Student: What is the target?

Tutor: A J domain-containing protein from Erythrobacteraceae, possibly just one domain of it. The site lies mostly on helices, with some adjoining loop residues.

Student: Here is the target sequence: MGRWPWEPAMSTREQALFRARRLLGVEARASRAEIIAAHRRLVAMVHPDKGGTNSQVHEANSARDLLLAELPAGVE

And the starting binder, a nanobody: QVQLVESGGGLVQAGGSLRLSCAASGRTLSIQLMGWFRQAQGKEREFVATILVPLGNKYYTNSVKGRFTISRDDATNTVYLQMNSLKPEDTAIYYCAAPLRLRPGSPRDPSQYDYWGQGTQVTVSS

A model of the two together, with the target as the first chain:
């Protein structure tokens, strides 16, 4: 196993959340509305019509879904 | 809360090359675009190139395509502009820029960008 002498500070899920937030440009405390708006802005830039790819849109969608799933029910 | 510092400008003969650097510091985790604009004496600031972060999509103005290359080093939050086959018309102050956040509209529009460096002079002599 290629682990360091010290254990990583973040779990696999925490690492995925960090990457999703970095991709969408949102803070950890972002609301549902902020996540949705950030996703729309990113997709508008990476859509195939604008020189991006379907894979990049899929990546943006996955980041949105992950972050929305992290929110408690009824939190806006 | 983001500081941008350009370097690498100077005087060069036509046909020569320069490499500009822009180091970002501060609250850089939310930066999704980093780009270059230039302003020649007596002209409006114009778009040169920008890169979407972290995905890496690159955008160039037509007059520099094939001659300039934008790139990024994720580890150091530094963006580079490799300028080859330089022409006297490339003479300008080059500014690094980044938005506070992505906004609707073109990444080529300077109104998308909130943080600006102090600029570095590029002078191309014939």
């Amino acid at each position: 196993m290629g682990r360091w002498p010290w254990e990583p500070a973040m779990s696999t899920r925490e690492q995925a959340l960090f990457r999703a937030r970095r991709l969408l440009g949102v803070e950890a405390r972002a609301s549902r509305a902020e996540i949705i708006a950030a996703h729309r802005r990113l997709v508008a830039m990476v859509h195939p019509d604008k020189g991006g790819t379907n894979s990049q849109v899929h990546e943006a969608n996955s980041a949105r879904d992950l972050l929305l799933a992290e929110l408690p029910a009824g939190v806006e | 809360q983001v500081q941008l510092v350009e370097s690498g400008g100077g005087l060069v003969q036509a046909g020569g090359s320069l490499r500009l650097s822009c180091a970002a510091s501060g609250r850089t985790l939310s930066i999704q675009l980093m780009g270059w604009f230039r302003q020649a004496q007596g002209k409006e600031r114009e778009f040169v190139a920008t890169i979407l972060v972290p995905l890496g999509n690159k955008y160039y103005t037509n007059s520099v395509k094939g001659r300039f290359t934008i790139s990024r080093d994720d580890a150091t939050n530094t963006v580079y502009l490799q300028m080859n086959s330089l022409k006297p018309e490339d003479t300008a102050i080059y500014y690094c820029a980044a938005p506070l956040r992505l906004r609707p509209g073109s990444p080529r529009d300077p109104s998308q960008y909130d943080y600006w460096g102090q600029g570095t002079q590029v002078t191309v002599s014939s």

Tutor: Numbering runs sequentially along each chain, not by an antibody scheme. All structures and outcomes here are computed predictions, untested by experiment. Mutations are in the binder, and each candidate is compared with the current lead, initially this starting design.

Student: What does proline 54 to phenylalanine do, in CDR2?

Tutor: Predicted binding is weaker. Pro54 rests against the target's Leu23. The ring keeps that contact and reaches Arg22, but the binder's Leu29 loses the target's Phe18. The extra bulk may disturb the neighbouring loop.

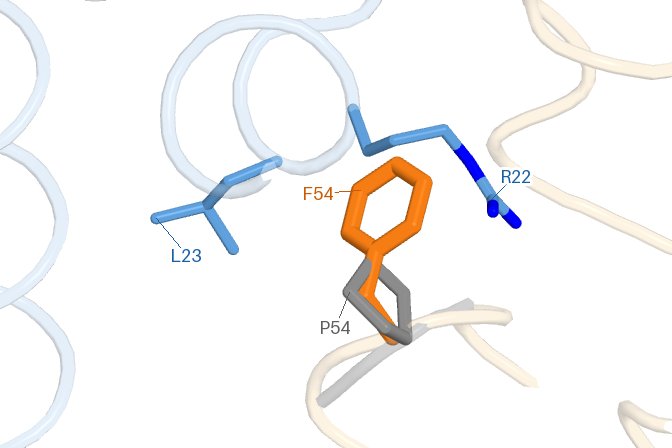
Proline 54 to phenylalanine beside target Arg22 and Leu23, with the old side chain gray, the new one orange and target residues blue. Dashes in these pictures mark polar contacts in a single prediction; the text counts only contacts that most of the models share.

Student: And proline 54 to isoleucine, asparagine 57 to glutamate and proline 104 to glutamine?

Tutor: Predicted binding is far weaker, and the binder cannot be placed reliably. In the lead, CDR2's Asn57 hydrogen-bonds to the target's Gln56, while CDR3's Pro104 has no lasting contact. Disrupting that bond could matter, but the mutations cannot be separated.

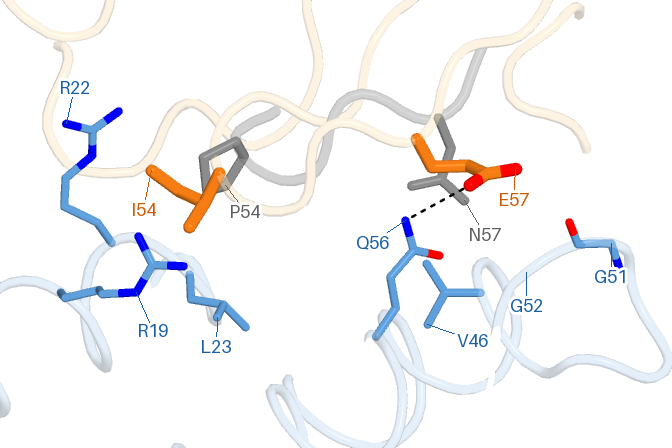
Proline 54 to isoleucine and asparagine 57 to glutamate, with target Arg22, Leu23 and Gln56.

Student: Leucine 33 to valine, in CDR1?

Tutor: That gives much weaker predicted binding, with no dependable placement. Leu33 only grazes the target's Met45, so contacts don't explain the size of the loss. Perhaps leucine supports the shape of the binding loops.

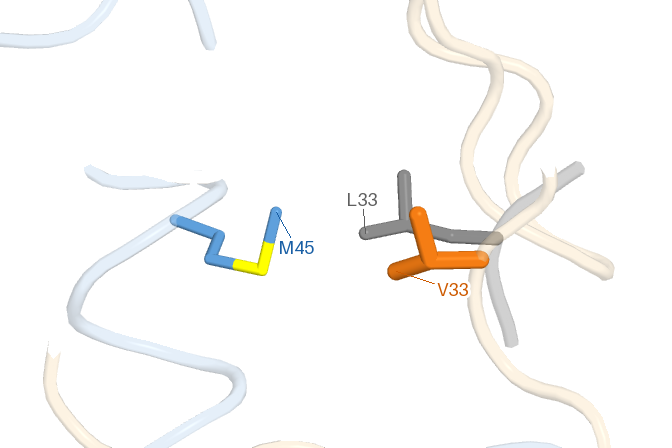
Leucine 33 to valine near target Met45.

Student: What about leucine 55 to isoleucine with arginine 101 to asparagine?

Tutor: The pair weakens predicted binding. In CDR2, Ile55 keeps leucine's contacts with the target's Leu23 and Gln56 and adds Val46. In CDR3, Asn101 removes a positive charge near the target's Arg41. Both sound helpful, but the binder's Leu29 loses Phe18, and the cause remains unclear.

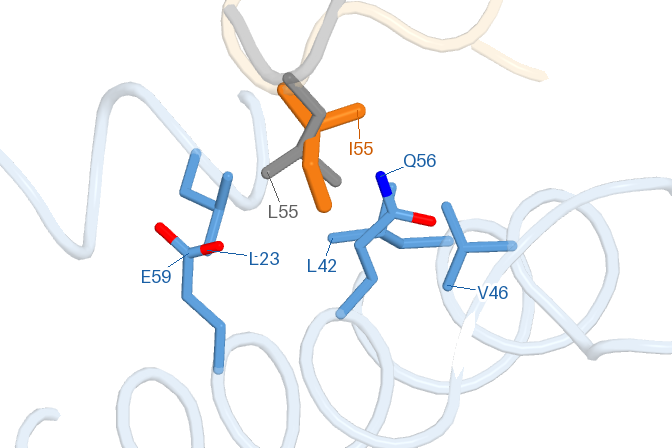
Leucine 55 to isoleucine among target Leu23, Val46 and Gln56.

Student: Asparagine 57 to serine with tyrosine 59 to arginine, both in CDR2?

Tutor: Predicted binding falls sharply, leaving the binder's position uncertain. Serine may be too short for Asn57's bond to the target's Gln56. Tyr59 brushes the target's Met45 and Lys50, and that lysine could repel an arginine.

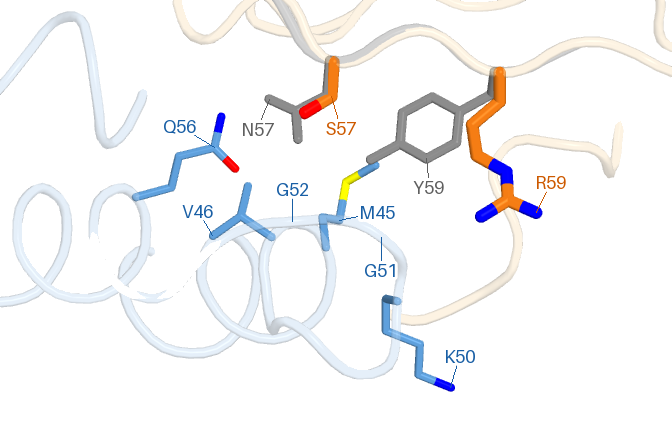
Asparagine 57 to serine and tyrosine 59 to arginine, laid onto the earlier design's pose near target Met45, Lys50 and Gln56.

Student: In CDR1, leucine 29 to aspartate, glutamine 32 to leucine and leucine 33 to valine?

Tutor: Far weaker predicted binding, without a trustworthy arrangement. Aspartate puts a charge where Leu29 meets the target's Phe18, and leucine cannot make Gln32's hydrogen bonds to the target backbone at Leu23 and Leu24. However, Val33 alone already causes a large loss, so the others' share is unknown.

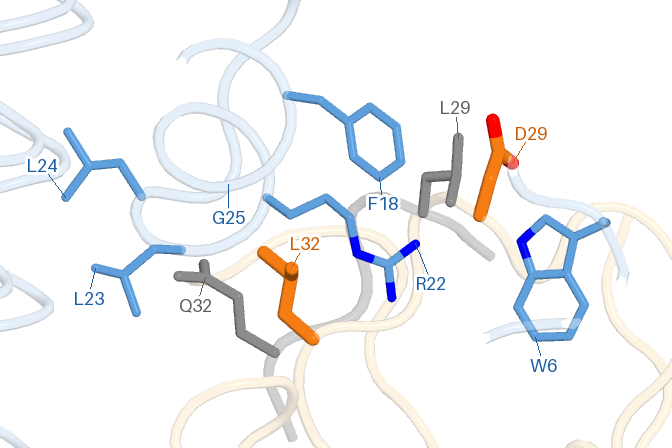
Leucine 29 to aspartate and glutamine 32 to leucine, with target Phe18, Arg22, Leu23 and Leu24.

Student: Isoleucine 31 to tryptophan, in the same loop?

Tutor: Binding is predicted to be weaker. Ile31's backbone hydrogen-bonds to the target's Arg22. Trp31 bonds to the target's Leu24 backbone instead, and the binder's Gln32 loses its bond there. The large ring seems to displace existing interactions.

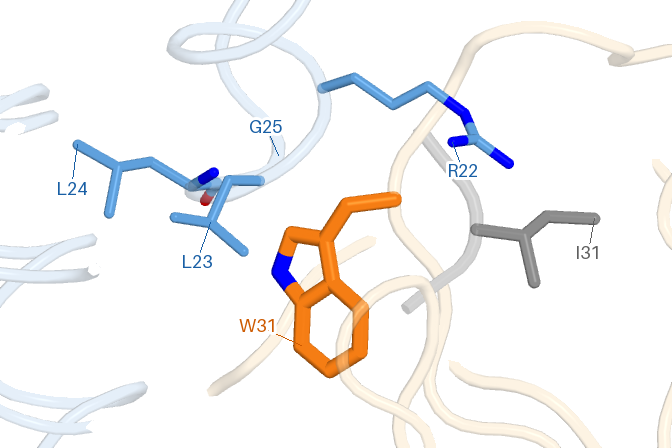
Isoleucine 31 to tryptophan beside target Arg22 and Leu24.

Student: Leucine 33 to phenylalanine, leucine 52 to phenylalanine and arginine 101 to glutamate?

Tutor: Predicted binding is much weaker, and no reliable complex emerges. Leu33 and CDR2's Leu52 both lie by the target's Met45, where rings may be too crowded. Glutamate should suit the target's Arg41, but any benefit is hidden.

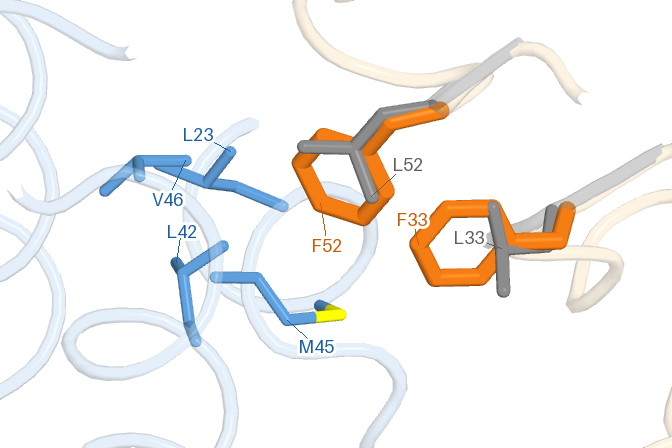
Leucine 33 and leucine 52 each changed to phenylalanine, near target Leu42, Met45 and Val46.

Student: Leucine 55 to valine?

Tutor: It makes predicted binding weaker. Leucine sits snugly against the target's Leu23 and Gln56, whereas valine only skims those and Val46. This spot appears to need leucine's reach.

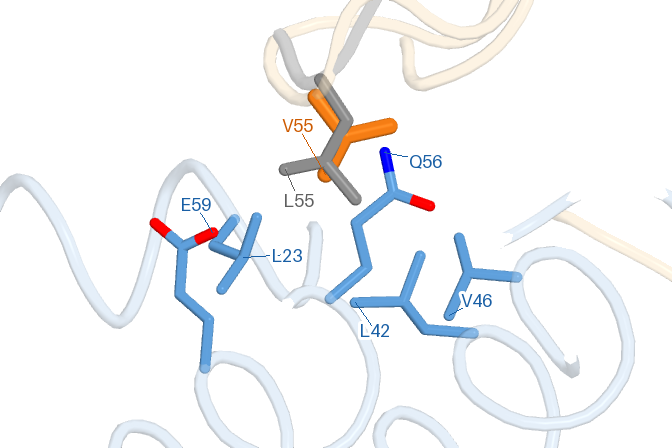
Leucine 55 to valine among target Leu23, Val46 and Gln56.

Student: Leucine 33 to phenylalanine, tyrosine 59 to methionine and proline 104 to glutamine?

Tutor: Predicted binding drops a long way, and the placement is unreliable. The original residues touch the target lightly at most, so contacts explain little. Position 33 is a suspect, since every candidate changing it has fared similarly.

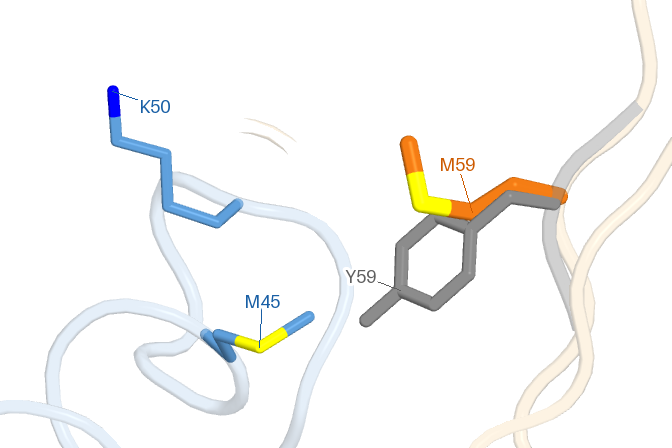
Tyrosine 59 to methionine, laid onto the earlier design's pose near target Met45 and Lys50.

Student: Arginine 103 to lysine, in CDR3?

Tutor: Predicted binding is stronger, making this the current lead. Arg103 has no lasting target contact, while lysine lightly touches the target's Arg41 and Met45. Its slimmer tip may fit more easily, though such faint contacts hardly explain the gain.

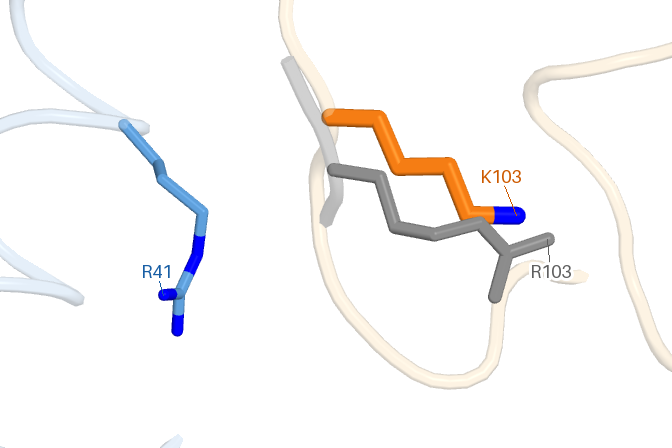
Arginine 103 to lysine near target Arg41.

Student: Glutamine 32 to methionine with proline 54 to valine?

Tutor: Against the new lead, predicted binding is weaker. Val54 touches the target's Arg22 and Leu23, as proline does in this lead. Met32 meets the target's Leu42, giving up glutamine's bonds to the Leu23 and Leu24 backbone and its contact with Gly25. That loss may outweigh new contacts between the binder's Tyr59 and the target's Met45.

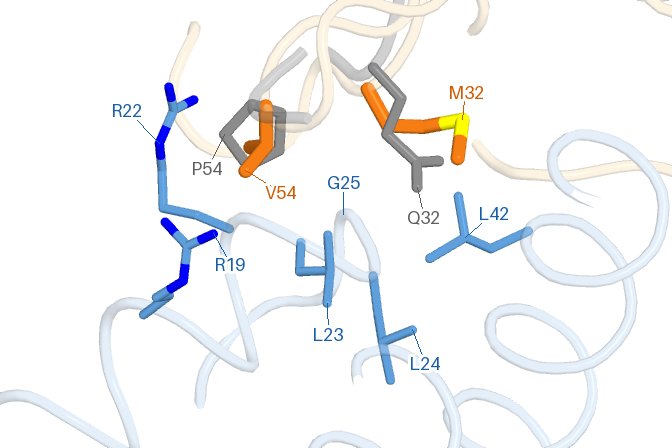
Glutamine 32 to methionine and proline 54 to valine, with target Arg22, Leu23, Leu24 and Leu42.

Student: In CDR2, leucine 52 to tryptophan, leucine 55 to lysine and asparagine 57 to glutamine?

Tutor: These leave predicted binding far weaker and the binder's placement in doubt. Tryptophan may crowd the target's Leu42, Met45 and Val46, which Leu52 just reaches. Lysine brings charge beside its greasy Leu23, and glutamine may overshoot Asn57's partner, Gln56. Any could be responsible.

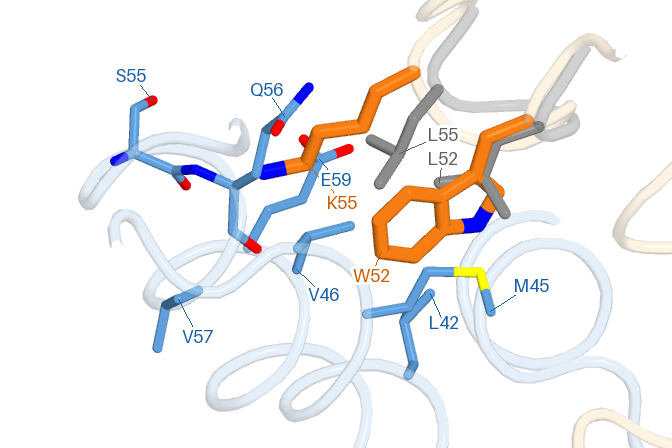
Leucine 52 to tryptophan and leucine 55 to lysine, laid onto the earlier design's pose near target Leu42, Met45, Val46 and Gln56.

Student: In CDR3, proline 104 to aspartate, arginine 108 to aspartate and aspartate 109 to arginine?

Tutor: Together they strengthen predicted binding and become the current lead. Where proline has no lasting contact, Asp104 forms salt bridges with the target's Arg40 and Arg41. The binder's Arg101 no longer sits near Arg41, and its Tyr59 settles against the target's Met45, hydrogen-bonding to the backbone, although Leu29 loses contact with the target's Arg22. Positions 108 and 109 stay off the target, so charge pairing is the likeliest explanation, but Asp104 is not tested alone.

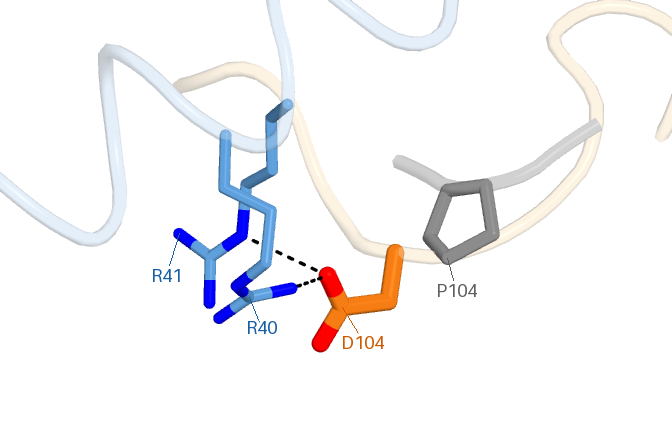
Proline 104 to aspartate beside target Arg40 and Arg41.

Student: Proline 54 to valine with proline 99 to alanine?

Tutor: Stronger predicted binding makes this the current lead. Val54 keeps the contacts with the target's Arg22 and Leu23, and position 99 in CDR3 stays clear of the target. The backbones of the binder's Leu29 and Ile31 regain hydrogen bonds to Arg22, while Gln32 loses its bond to Leu24. Removing prolines may let the loops adjust, though neither mutation can take sole credit.

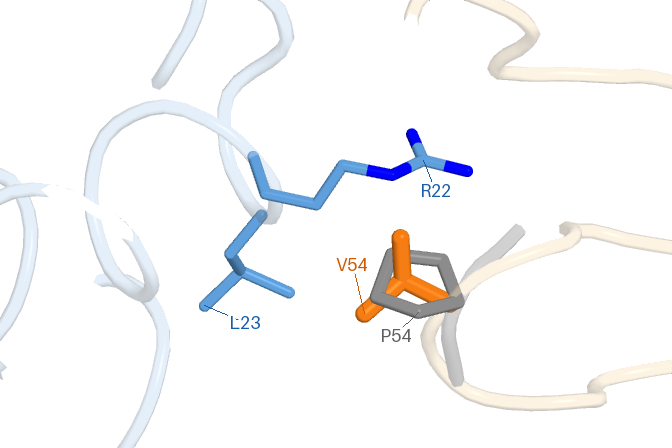
Proline 54 to valine beside target Arg22 and Leu23.

Student: Leucine 29 to isoleucine, leucine 55 to threonine and tyrosine 59 to lysine?

Tutor: Predicted binding comes out weaker. Ile29 keeps the backbone bond to the target's Arg22 and adds contact there, and the binder's Asn57 reaches the target's Val46. But Thr55 only skims the target's Leu23, Val46 and Gln56, and Lys59 loses tyrosine's hold on Met45. Those losses probably dominate.

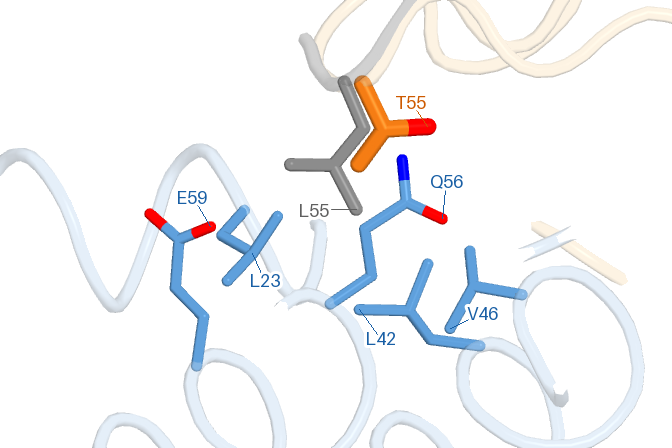
Leucine 55 to threonine among target Leu23, Val46 and Gln56.

Student: Which design is best overall?

Tutor: The one carrying Val54, Ala99, Lys103, Asp104, Asp108 and Arg109. Its predicted binding is far stronger than the start's, with a confidently modelled interface.

Its sequence is: QVQLVESGGGLVQAGGSLRLSCAASGRTLSIQLMGWFRQAQGKEREFVATILVVLGNKYYTNSVKGRFTISRDDATNTVYLQMNSLKPEDTAIYYCAAALRLKDGSPDRPSQYDYWGQGTQVTVSS

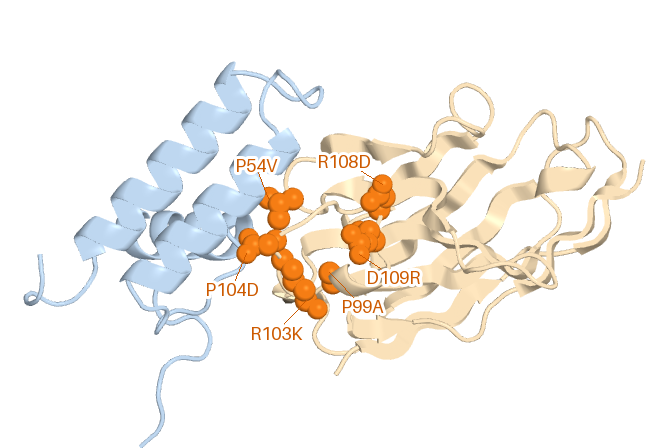
The final complex, with the target pale blue, the binder pale orange and side chains that differ from the start as orange spheres.

Student: So what does this target want from a binder?

Tutor: The predictions favor moderately sized hydrophobic side chains over its greasy patch. The binder's Leu33, Leu52, Leu102 and Pro107 gather around the target's Met45, with Tyr59 also bonding to its backbone. Val54 and Leu55 cover the target's Leu23.

Around that patch, they favor matched polar partners: the binder's Asp104 with the target's Arg40 and Arg41, Arg27 with Glu27, and Asn57 with Gln56. The backbones of binder residues 29 and 31 hold the target's Arg22, and that of 102 holds Arg41. They also favor keeping Gln32, beside the target's Gly25, and lysine over arginine at 103.

They argue against large rings at binder positions 31 and 54, shortening Leu55, and replacing Leu33, however modest its contact looks. Rings at 52 and positive charges at 55 or 59 also look risky, though that evidence comes only from combined mutations.